# Editing a nanobody against a Methylobacterium acyl carrier protein

The target, acyl carrier protein from Methylobacterium: MTEGAFLDELGTILDQPGPLARGQSLGAIETFDSLGILNIMALYDTLGLEVDPQRIAGAATTDDLIALAGAKLQA

The starting nanobody, numbered sequentially along its chain: QVQLQESGGGLVQPGGSLRLSCAASGGLTFSGAVSWVRQAPGEGREWVSSIIWRSGATFYADSVKGRFTIARDNVKNTLYLLMDSLKSDDTAVYYCAKGRGVRSISGVDHWGQGTQVTVSS

Predicted starting complex, target first:
């Protein structure tokens, strides 16, 4: 999965009108709440990653979420 | 084609129990959010329970919490729903679903064919 595809999936998960941008603030997204975090956890699971929901909740920007996926994402 | 196949439904009295199974075949392995969704006669589909496959984290609708248990067997590639204390309101076709998120039926990539559960005295 590319970083662009990951940002597209995040937009869908968080009920946004389109893909999220790199460096976008998560704190301004109202749907980045307990349910949104669980759905992001499920997205990492599809990549073969088990990411603690507390680490997801601690992310400030979409770049932080990309970094948590590490080498599973391609540029 | 990849398939999800539910089994274990049937007729049961109120207060009874059933165990549903969903087997993945055709090279499909479970990952991400895997869910049970039900549809009562004349109604829309209602999310029941989800599990995040690798972590094992589980989630339940308020209407079934404490009565139903979702489980997985990674070796058998099988999802389960253990239903206890069944009520007439639980009568529905139960579907296995593999998709992008918990507590949601939107974005489901694979649906099973469904298994009928009927709770009647």
């Amino acid at each position: 999965m590319t970083e662009g595809a990951f940002l597209d999936e995040l937009g869908t998960i968080l009920d946004q009108p389109g893909p999220l941008a790199r460096g976008q603030s998560l704190g301004a997204i109202e749907t980045f709440d307990s349910l949104g975090i669980l759905n992001i956890m499920a997205l990492y699971d599809t990549l073969g990653l088990e990411v603690d929901p507390q680490r997801i909740a601690g992310a400030a920007t979409t770049d932080d979420l990309i970094a948590l996926a590490g080498a599973k994402l391609q540029a | 084609q990849v398939q999800l196949q539910e089994s274990g439904g049937g007729l049961v009295q109120p207060g009874g129990s059933l165990r549903l199974s969903c087997a993945a075949s055709g090279g499909l392995t479970f990952s991400g959010a895997v869910s049970w969704v039900r549809q009562a006669p004349g109604e829309g589909r209602e999310w029941v329970s989800s599990i995040i496959w690798r972590s094992g984290a589980t989630f339940y609708a308020d209407s079934v919490k404490g009565r139903f248990t979702i489980a997985r067997d990674n070796v058998k590639n099988t999802l389960y729903l253990l239903m206890d204390s069944l009520k007439s309101d639980d009568t529905a076709v139960y579907y296995c679903a593999k998709g992008r998120g918990v507590r949601s039926i939107s974005g489901v990539d694979h649906w099973g064919q469904g298994t009928q559960v009927t709770v009647s005295s």

Every structure and outcome described here was computed, and none rests on a binding measurement.

## 1. R54K

R54K, in the nanobody's CDR2, gave a poorer predicted binder than the starting design. Lysine kept the positive charge but replaced arginine's broad guanidinium group with a compact amine. Neither design could be placed reliably on the target, so no contact explained the difference.

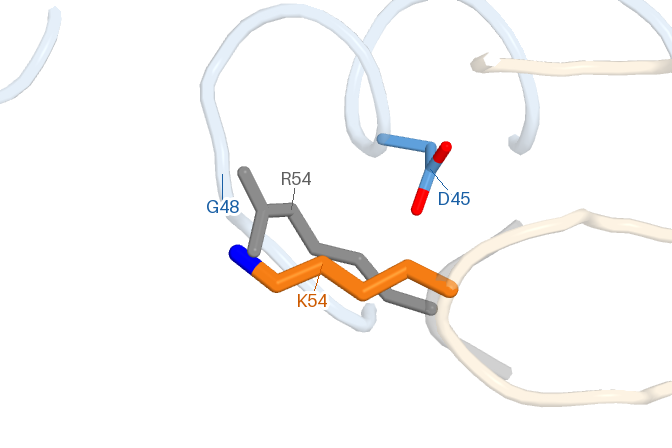
R54K, with the old side chain in gray, the new one in orange, and target residues D45 and G48 in blue. The close-ups each come from a single predicted structure, whose polar contacts are dashed; the description keeps to bonds found in a majority of the models.

## 2. S31Y/A33F

With S31Y/A33F in CDR1, the nanobody was a poorer predicted binder. Two small side chains became aromatic rings, offering more surface to bury but demanding more room. The binding position remained uncertain, and the edits were dropped.

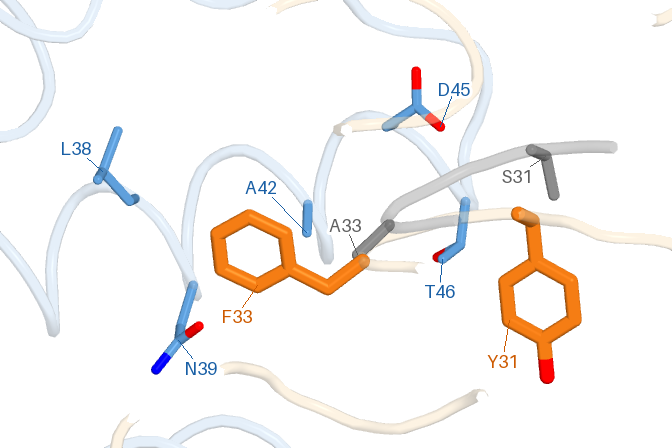
S31Y/A33F, shown with target residues L38, N39, A42, D45 and T46.

## 3. W53Y/S55Y

The CDR2 variant W53Y/S55Y was a poorer predicted binder than the start. It shrank one aromatic side chain and added another nearby. Without a dependable model of the complex, the effect of neither tyrosine could be traced.

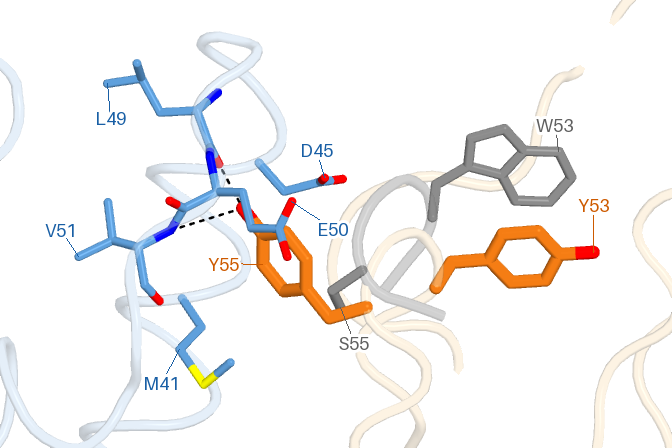
W53Y/S55Y, shown with target residues M41, D45, L49, E50 and V51.

## 4. W53Y/R54Y

Combining W53Y/R54Y produced a poorer predicted binder. CDR2 lost a positive charge and gained adjacent tyrosines. Tyrosine is common in antibody interfaces, but adding it here did not establish a clear binding mode.

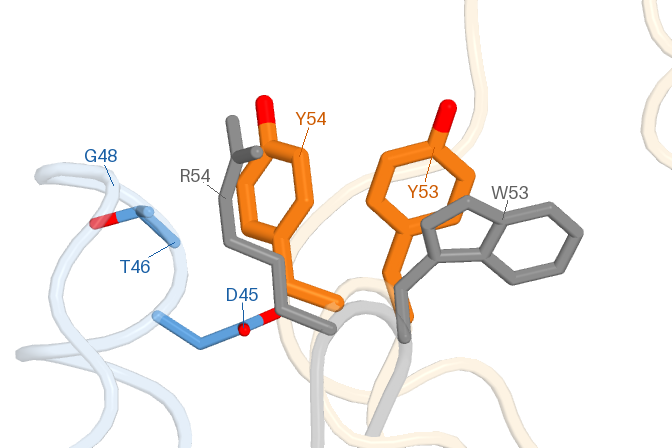
W53Y/R54Y, shown with target residues D45, T46 and G48.

## 5. R54D

R54D made the nanobody a poorer predicted binder. Reversing this CDR2 charge might have been unfavorable against an acidic target, but lysine had also fared worse than arginine, so charge could not be the whole explanation. The placement stayed unresolved, and the starting sequence remained the working design.

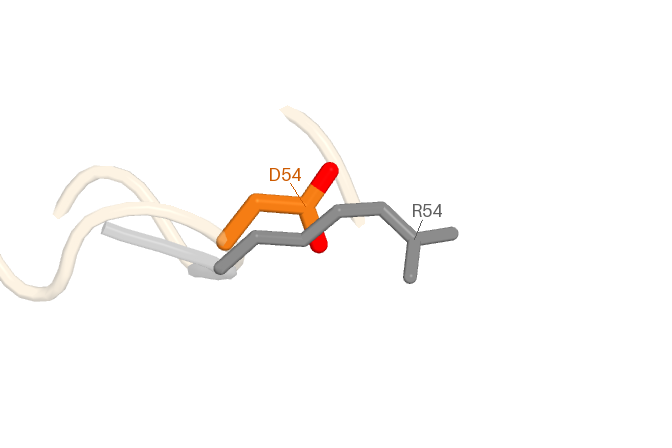
R54D, with the old binder laid onto the new pose and no target residue near enough to draw.

## 6. V34A/G101Y

V34A/G101Y yielded a better predicted binder and became the working design. The nanobody now had a credible position on the target. In CDR3, where glycine had offered no side chain, Y101 hydrogen-bonded to target E9 and rested against target I13 and N39, all helical residues. Tyrosine suits such a mixed patch, with a ring to cover nonpolar surface and a hydroxyl to meet a carboxylate.

A34, in CDR1, made no consistent contact with the target. That made Y101 the likelier contributor, although the edits were not tested separately.

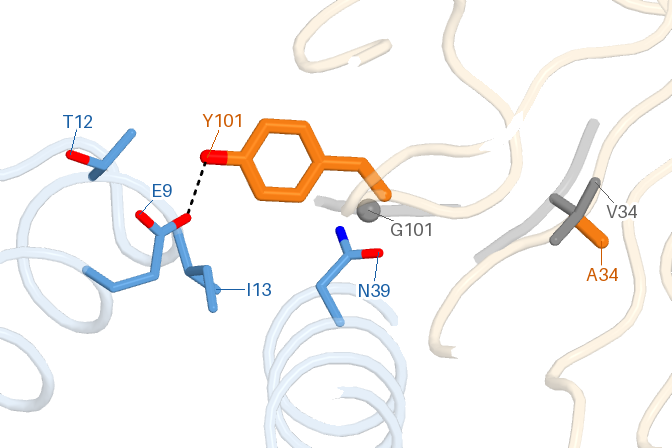
V34A/G101Y, shown with target residues E9, T12, I13 and N39.

## 7. I52Y/R103S

The I52Y/R103S variant was a far poorer predicted binder. In the working design, I52 of CDR2 had nestled against target M41, A42 and D45, while R103 of CDR3 had only grazed target L35. After the edits, the complex was no longer well defined. Tyrosine may have fitted that helical surface badly, though the lost arginine could also have mattered.

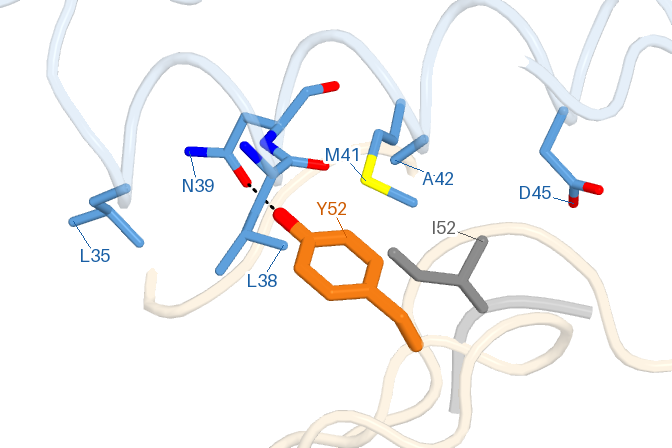
I52Y, shown with target residues L35, L38, N39, M41, A42 and D45.

## 8. I52L

I52L alone gave a far poorer predicted binder. Isoleucine's fit against target M41, A42 and D45 gave way to an uncertain placement. Leucine has the same size and similar hydrophobicity but branches one carbon farther from the backbone, which suggested that this position depended on exact shape.

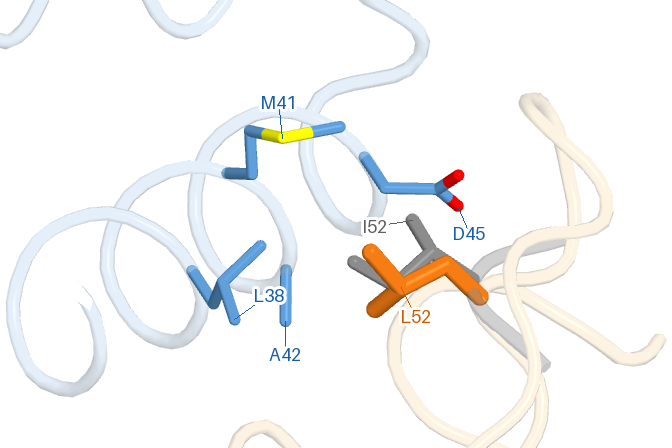
I52L, shown with target residues L38, M41, A42 and D45.

## 9. R100H

R100H, in CDR3, resulted in a poorer predicted binder. Arginine had formed a salt bridge with target E9, whereas the histidine variant could not be positioned with confidence. Shorter and mostly uncharged at neutral pH, histidine was probably unable to replace that ion pair.

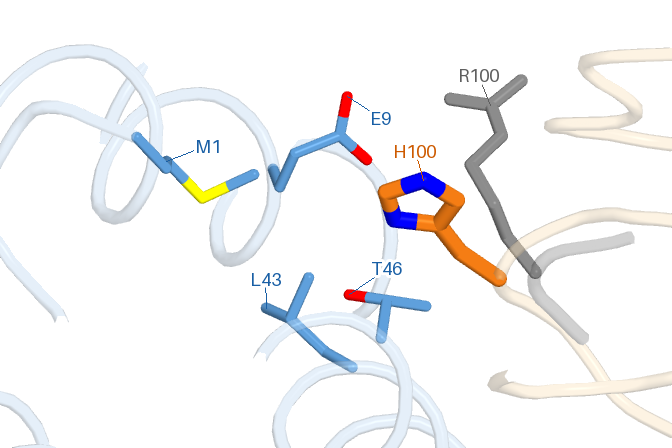
R100H, shown with target residues M1, E9, L43 and T46.

## 10. V102S

Carrying V102S in CDR3, the nanobody was a poorer predicted binder. V102 had hydrogen-bonded through its backbone to target N39, and the variant lacked a reliable binding mode. Serine has the same backbone groups, so valine's branched, nonpolar side chain may have helped hold the loop in place.

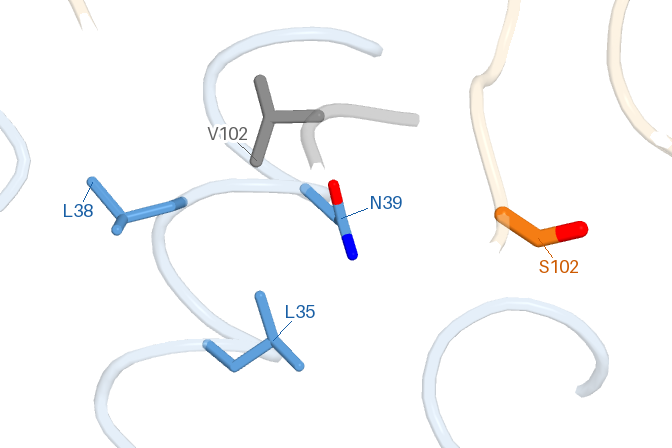
V102S, with the variant laid onto the earlier design's pose beside target L35, L38 and N39.

## 11. S31N

The CDR1 edit S31N led to a poorer predicted binder. Serine had just brushed target D45 and T46, and with asparagine the nanobody's position became uncertain. Such faint contacts did not explain the loss.

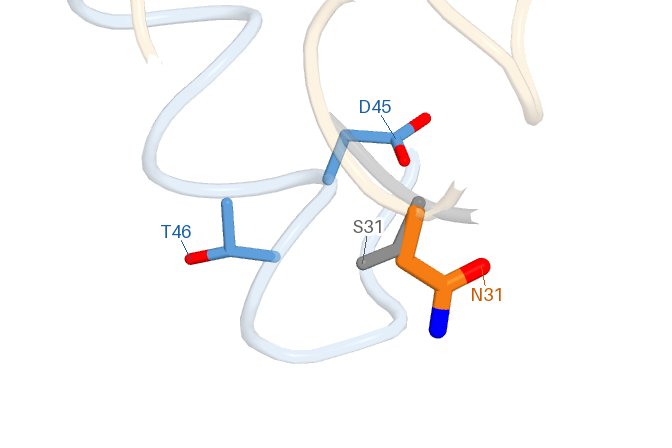
S31N, shown with target residues D45 and T46.

## 12. S55D/Y101T

S55D/Y101T was a far poorer predicted binder. Binder S55 had lain against target E50, and Y101 had engaged target E9, I13 and N39; the variant had no trustworthy placement. Aspartate may have been repelled by the target's E50, while threonine probably lacked tyrosine's reach. Either edit could have been responsible, and the working design stayed at V34A/G101Y.

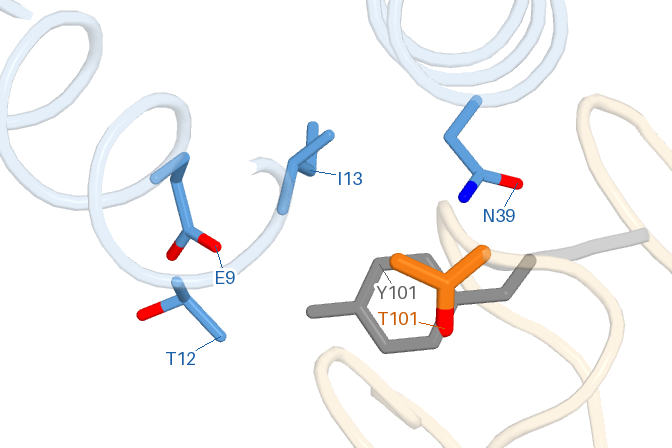
Y101T, shown with target residues E9, T12, I13 and N39.

## 13. A33V/D109Q

A33V/D109Q made a better predicted binder, and both edits joined the working design. In CDR1, V33 touched target A42 as lightly as alanine had. Position 109, in CDR3, had no persistent target contact before or after, and binder Y101 lost its hydrogen bond to target E9.

The contacts therefore did not account for the gain. Removing a negative charge might have suited the acidic target, or either edit might have steadied a loop.

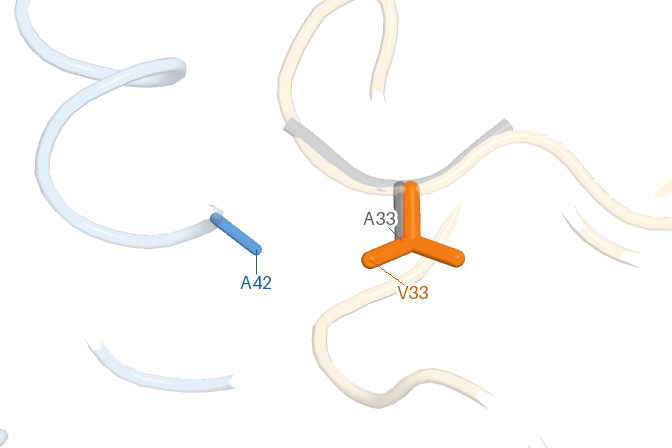
A33V, shown with target residue A42.

## 14. I52M/V102T

With I52M/V102T, the design became a poorer predicted binder. M52 retained isoleucine's contacts with target M41, A42 and D45 and also reached L38. T102 lost valine's backbone hydrogen bond to target N39 and only skimmed target T12, I13 and N39.

The nanobody shifted, bringing its V33 against target L38 and its framework W47 against target L35 and L38. Meanwhile, binder G32 and R54 lost their backbone hydrogen bonds to target D45, and R54 no longer lay against that residue. The added nonpolar contact apparently did not repay those losses.

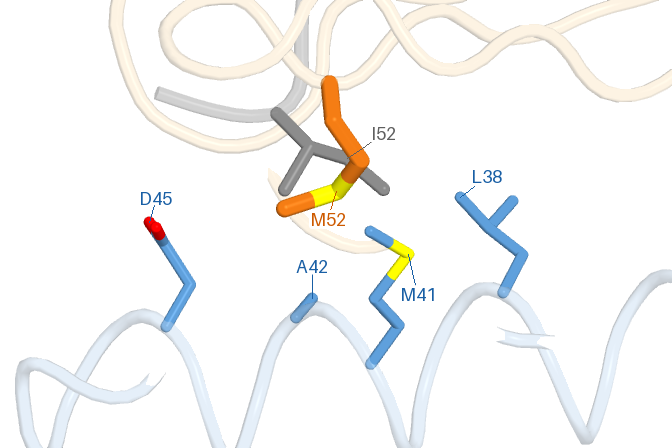
I52M, shown with target residues L38, M41, A42 and D45.

## 15. R54H/F59V

The CDR2 pair R54H/F59V gave a better predicted binder and was carried forward. H54 preserved the backbone hydrogen bond to target D45 and leaned on target D45 and E50, where arginine had met D45 and G48. V59 scarcely reached target L38, which phenylalanine had pressed against.

Elsewhere, binder I52 gained contact with target L38, R103 settled against target L35, and Y101 recovered its hydrogen bond to target E9, while S55 came away from target E50. The smaller side chains may have let the loops seat better, though neither edit could be credited alone.

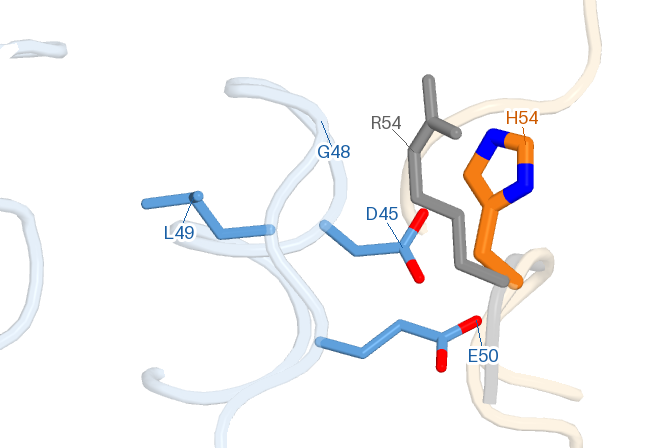
R54H, shown with target residues D45, G48, L49 and E50.

## 16. V33I

V33I turned the working design into a far poorer predicted binder. Isoleucine made fuller contact with target A42 than valine had, and binder Y101 gained contact with target T12, but H54 parted from target E50. These modest changes did not explain so large a drop. One possibility was that position 33 had little room beyond valine, consistent with the earlier result for the variant containing A33F.

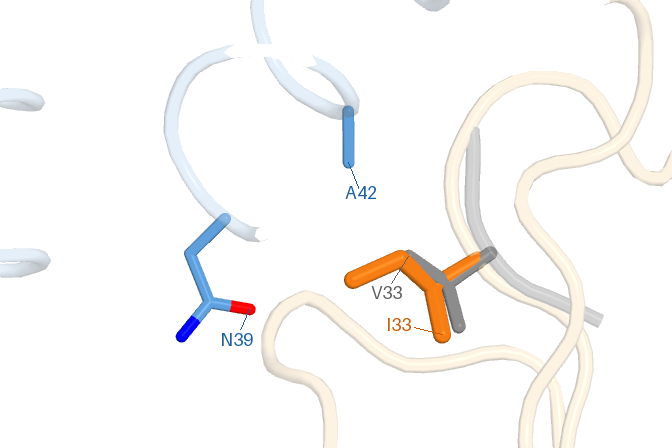
V33I, shown with target residues N39 and A42.

## 17. S31D

The S31D variant was a better predicted binder and became the working design. Like serine, aspartate made only glancing contact with target D45 and T46, so the contacts offered no explanation. A carboxylate near target D45 would ordinarily look unfavorable, yet the similarly shaped, neutral asparagine had fared worse in an earlier background. An effect of the charge on CDR1's own conformation was conceivable.

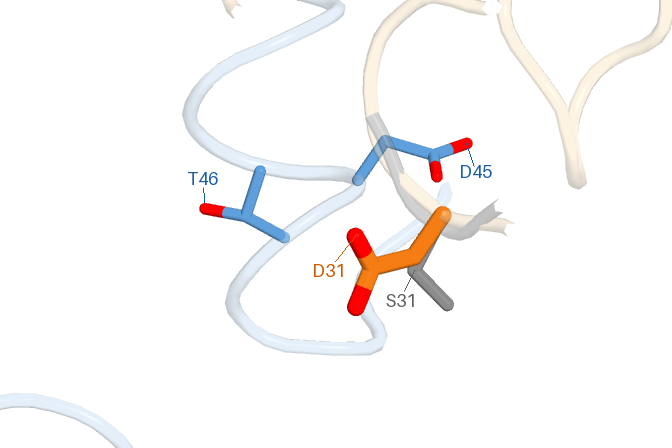
S31D, shown with target residues D45 and T46.

## 18. W53Y/V102T

W53Y/V102T produced a far poorer predicted binder. W53 had lightly touched target D45, whereas Y53 found no lasting partner. V102 had sat against target L38 and hydrogen-bonded through its backbone to N39; T102 instead met target I13 and hydrogen-bonded to D15.

The nanobody moved, placing its W47 against target L35 and its V59 against target S34 and L38. Target D45 lost the backbone hydrogen bonds from binder G32 and H54, along with its contact with I52. Both variants containing V102T had shifted in a similar way, suggesting that a hydroxyl here favored a less productive arrangement, although neither isolated that edit.

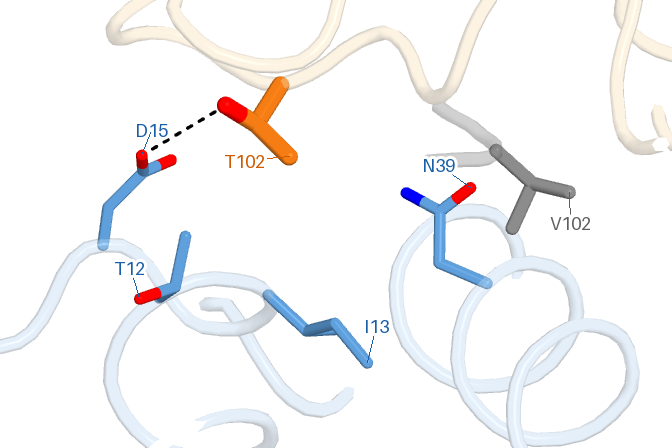
V102T, with the old binder laid onto the new pose beside target T12, I13, D15 and N39.

## 19. H54R/Y101S

H54R/Y101S was a far poorer predicted binder and was set aside. R54 kept the backbone hydrogen bond to target D45, formed a salt bridge with it and hydrogen-bonded to its backbone, while trading contact with target E50 for G48. Binder S55 gained contact with target E50, and V102 with target L35.

S101, however, merely grazed target N39, giving up tyrosine's hydrogen bond to target E9 and its fit against I13 and N39. Losing the ring was the likelier cause, in line with the variant containing Y101T, though both times another edit came with it.

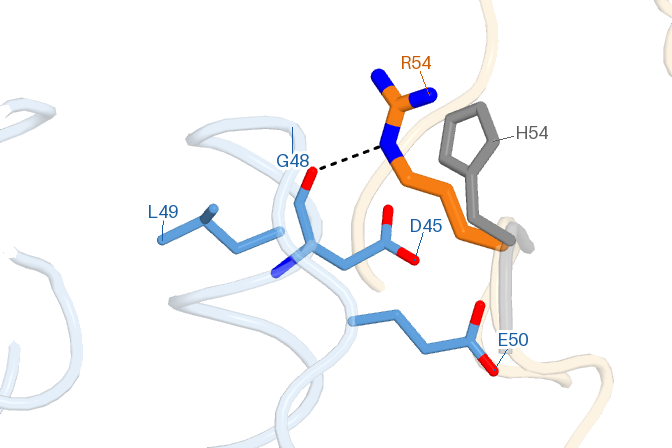
H54R, shown with target residues D45, G48, L49 and E50.

## The final design and what the target wants

The best design carried S31D/A33V/V34A/R54H/F59V/G101Y/D109Q. It was a far better predicted binder than the start, with a confidently modelled interface.

Its sequence: QVQLQESGGGLVQPGGSLRLSCAASGGLTFDGVASWVRQAPGEGREWVSSIIWHSGATVYADSVKGRFTIARDNVKNTLYLLMDSLKSDDTAVYYCAKGRYVRSISGVQHWGQGTQVTVSS

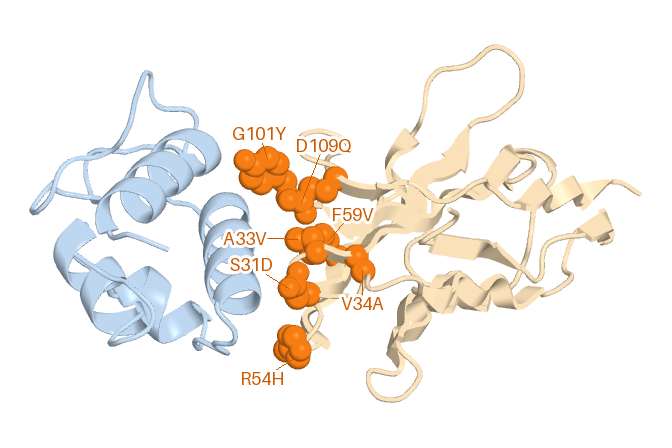
The final complex, with the target in pale blue, the binder in pale orange and side chains that differ from the start as orange spheres.

The predictions favored a binder that surrounded target D45 with backbone hydrogen bonds from G32, H54 and S55. Histidine at 54 also bonded to target D45 through its side chain and lay against E50. At 52, they favored isoleucine's branched, nonpolar shape against target L38, M41, A42 and D45.

In CDR3, they favored a long, positive arginine at 100 for target E9, and a tyrosine at 101 spanning target E9, I13 and N39. Nonpolar valine at 102 met target L38 while its backbone bonded to N39, and R103 rested on target L35. At the edge of the interface, aspartate was preferred at binder position 31, for reasons the contacts did not reveal.

The predictions argued against reshaping I52, going larger than valine at 33, shortening R100 or Y101, and placing a hydroxyl at 102. They also disfavored variants that gained nonpolar contact at the cost of the backbone hydrogen bonds to target D45.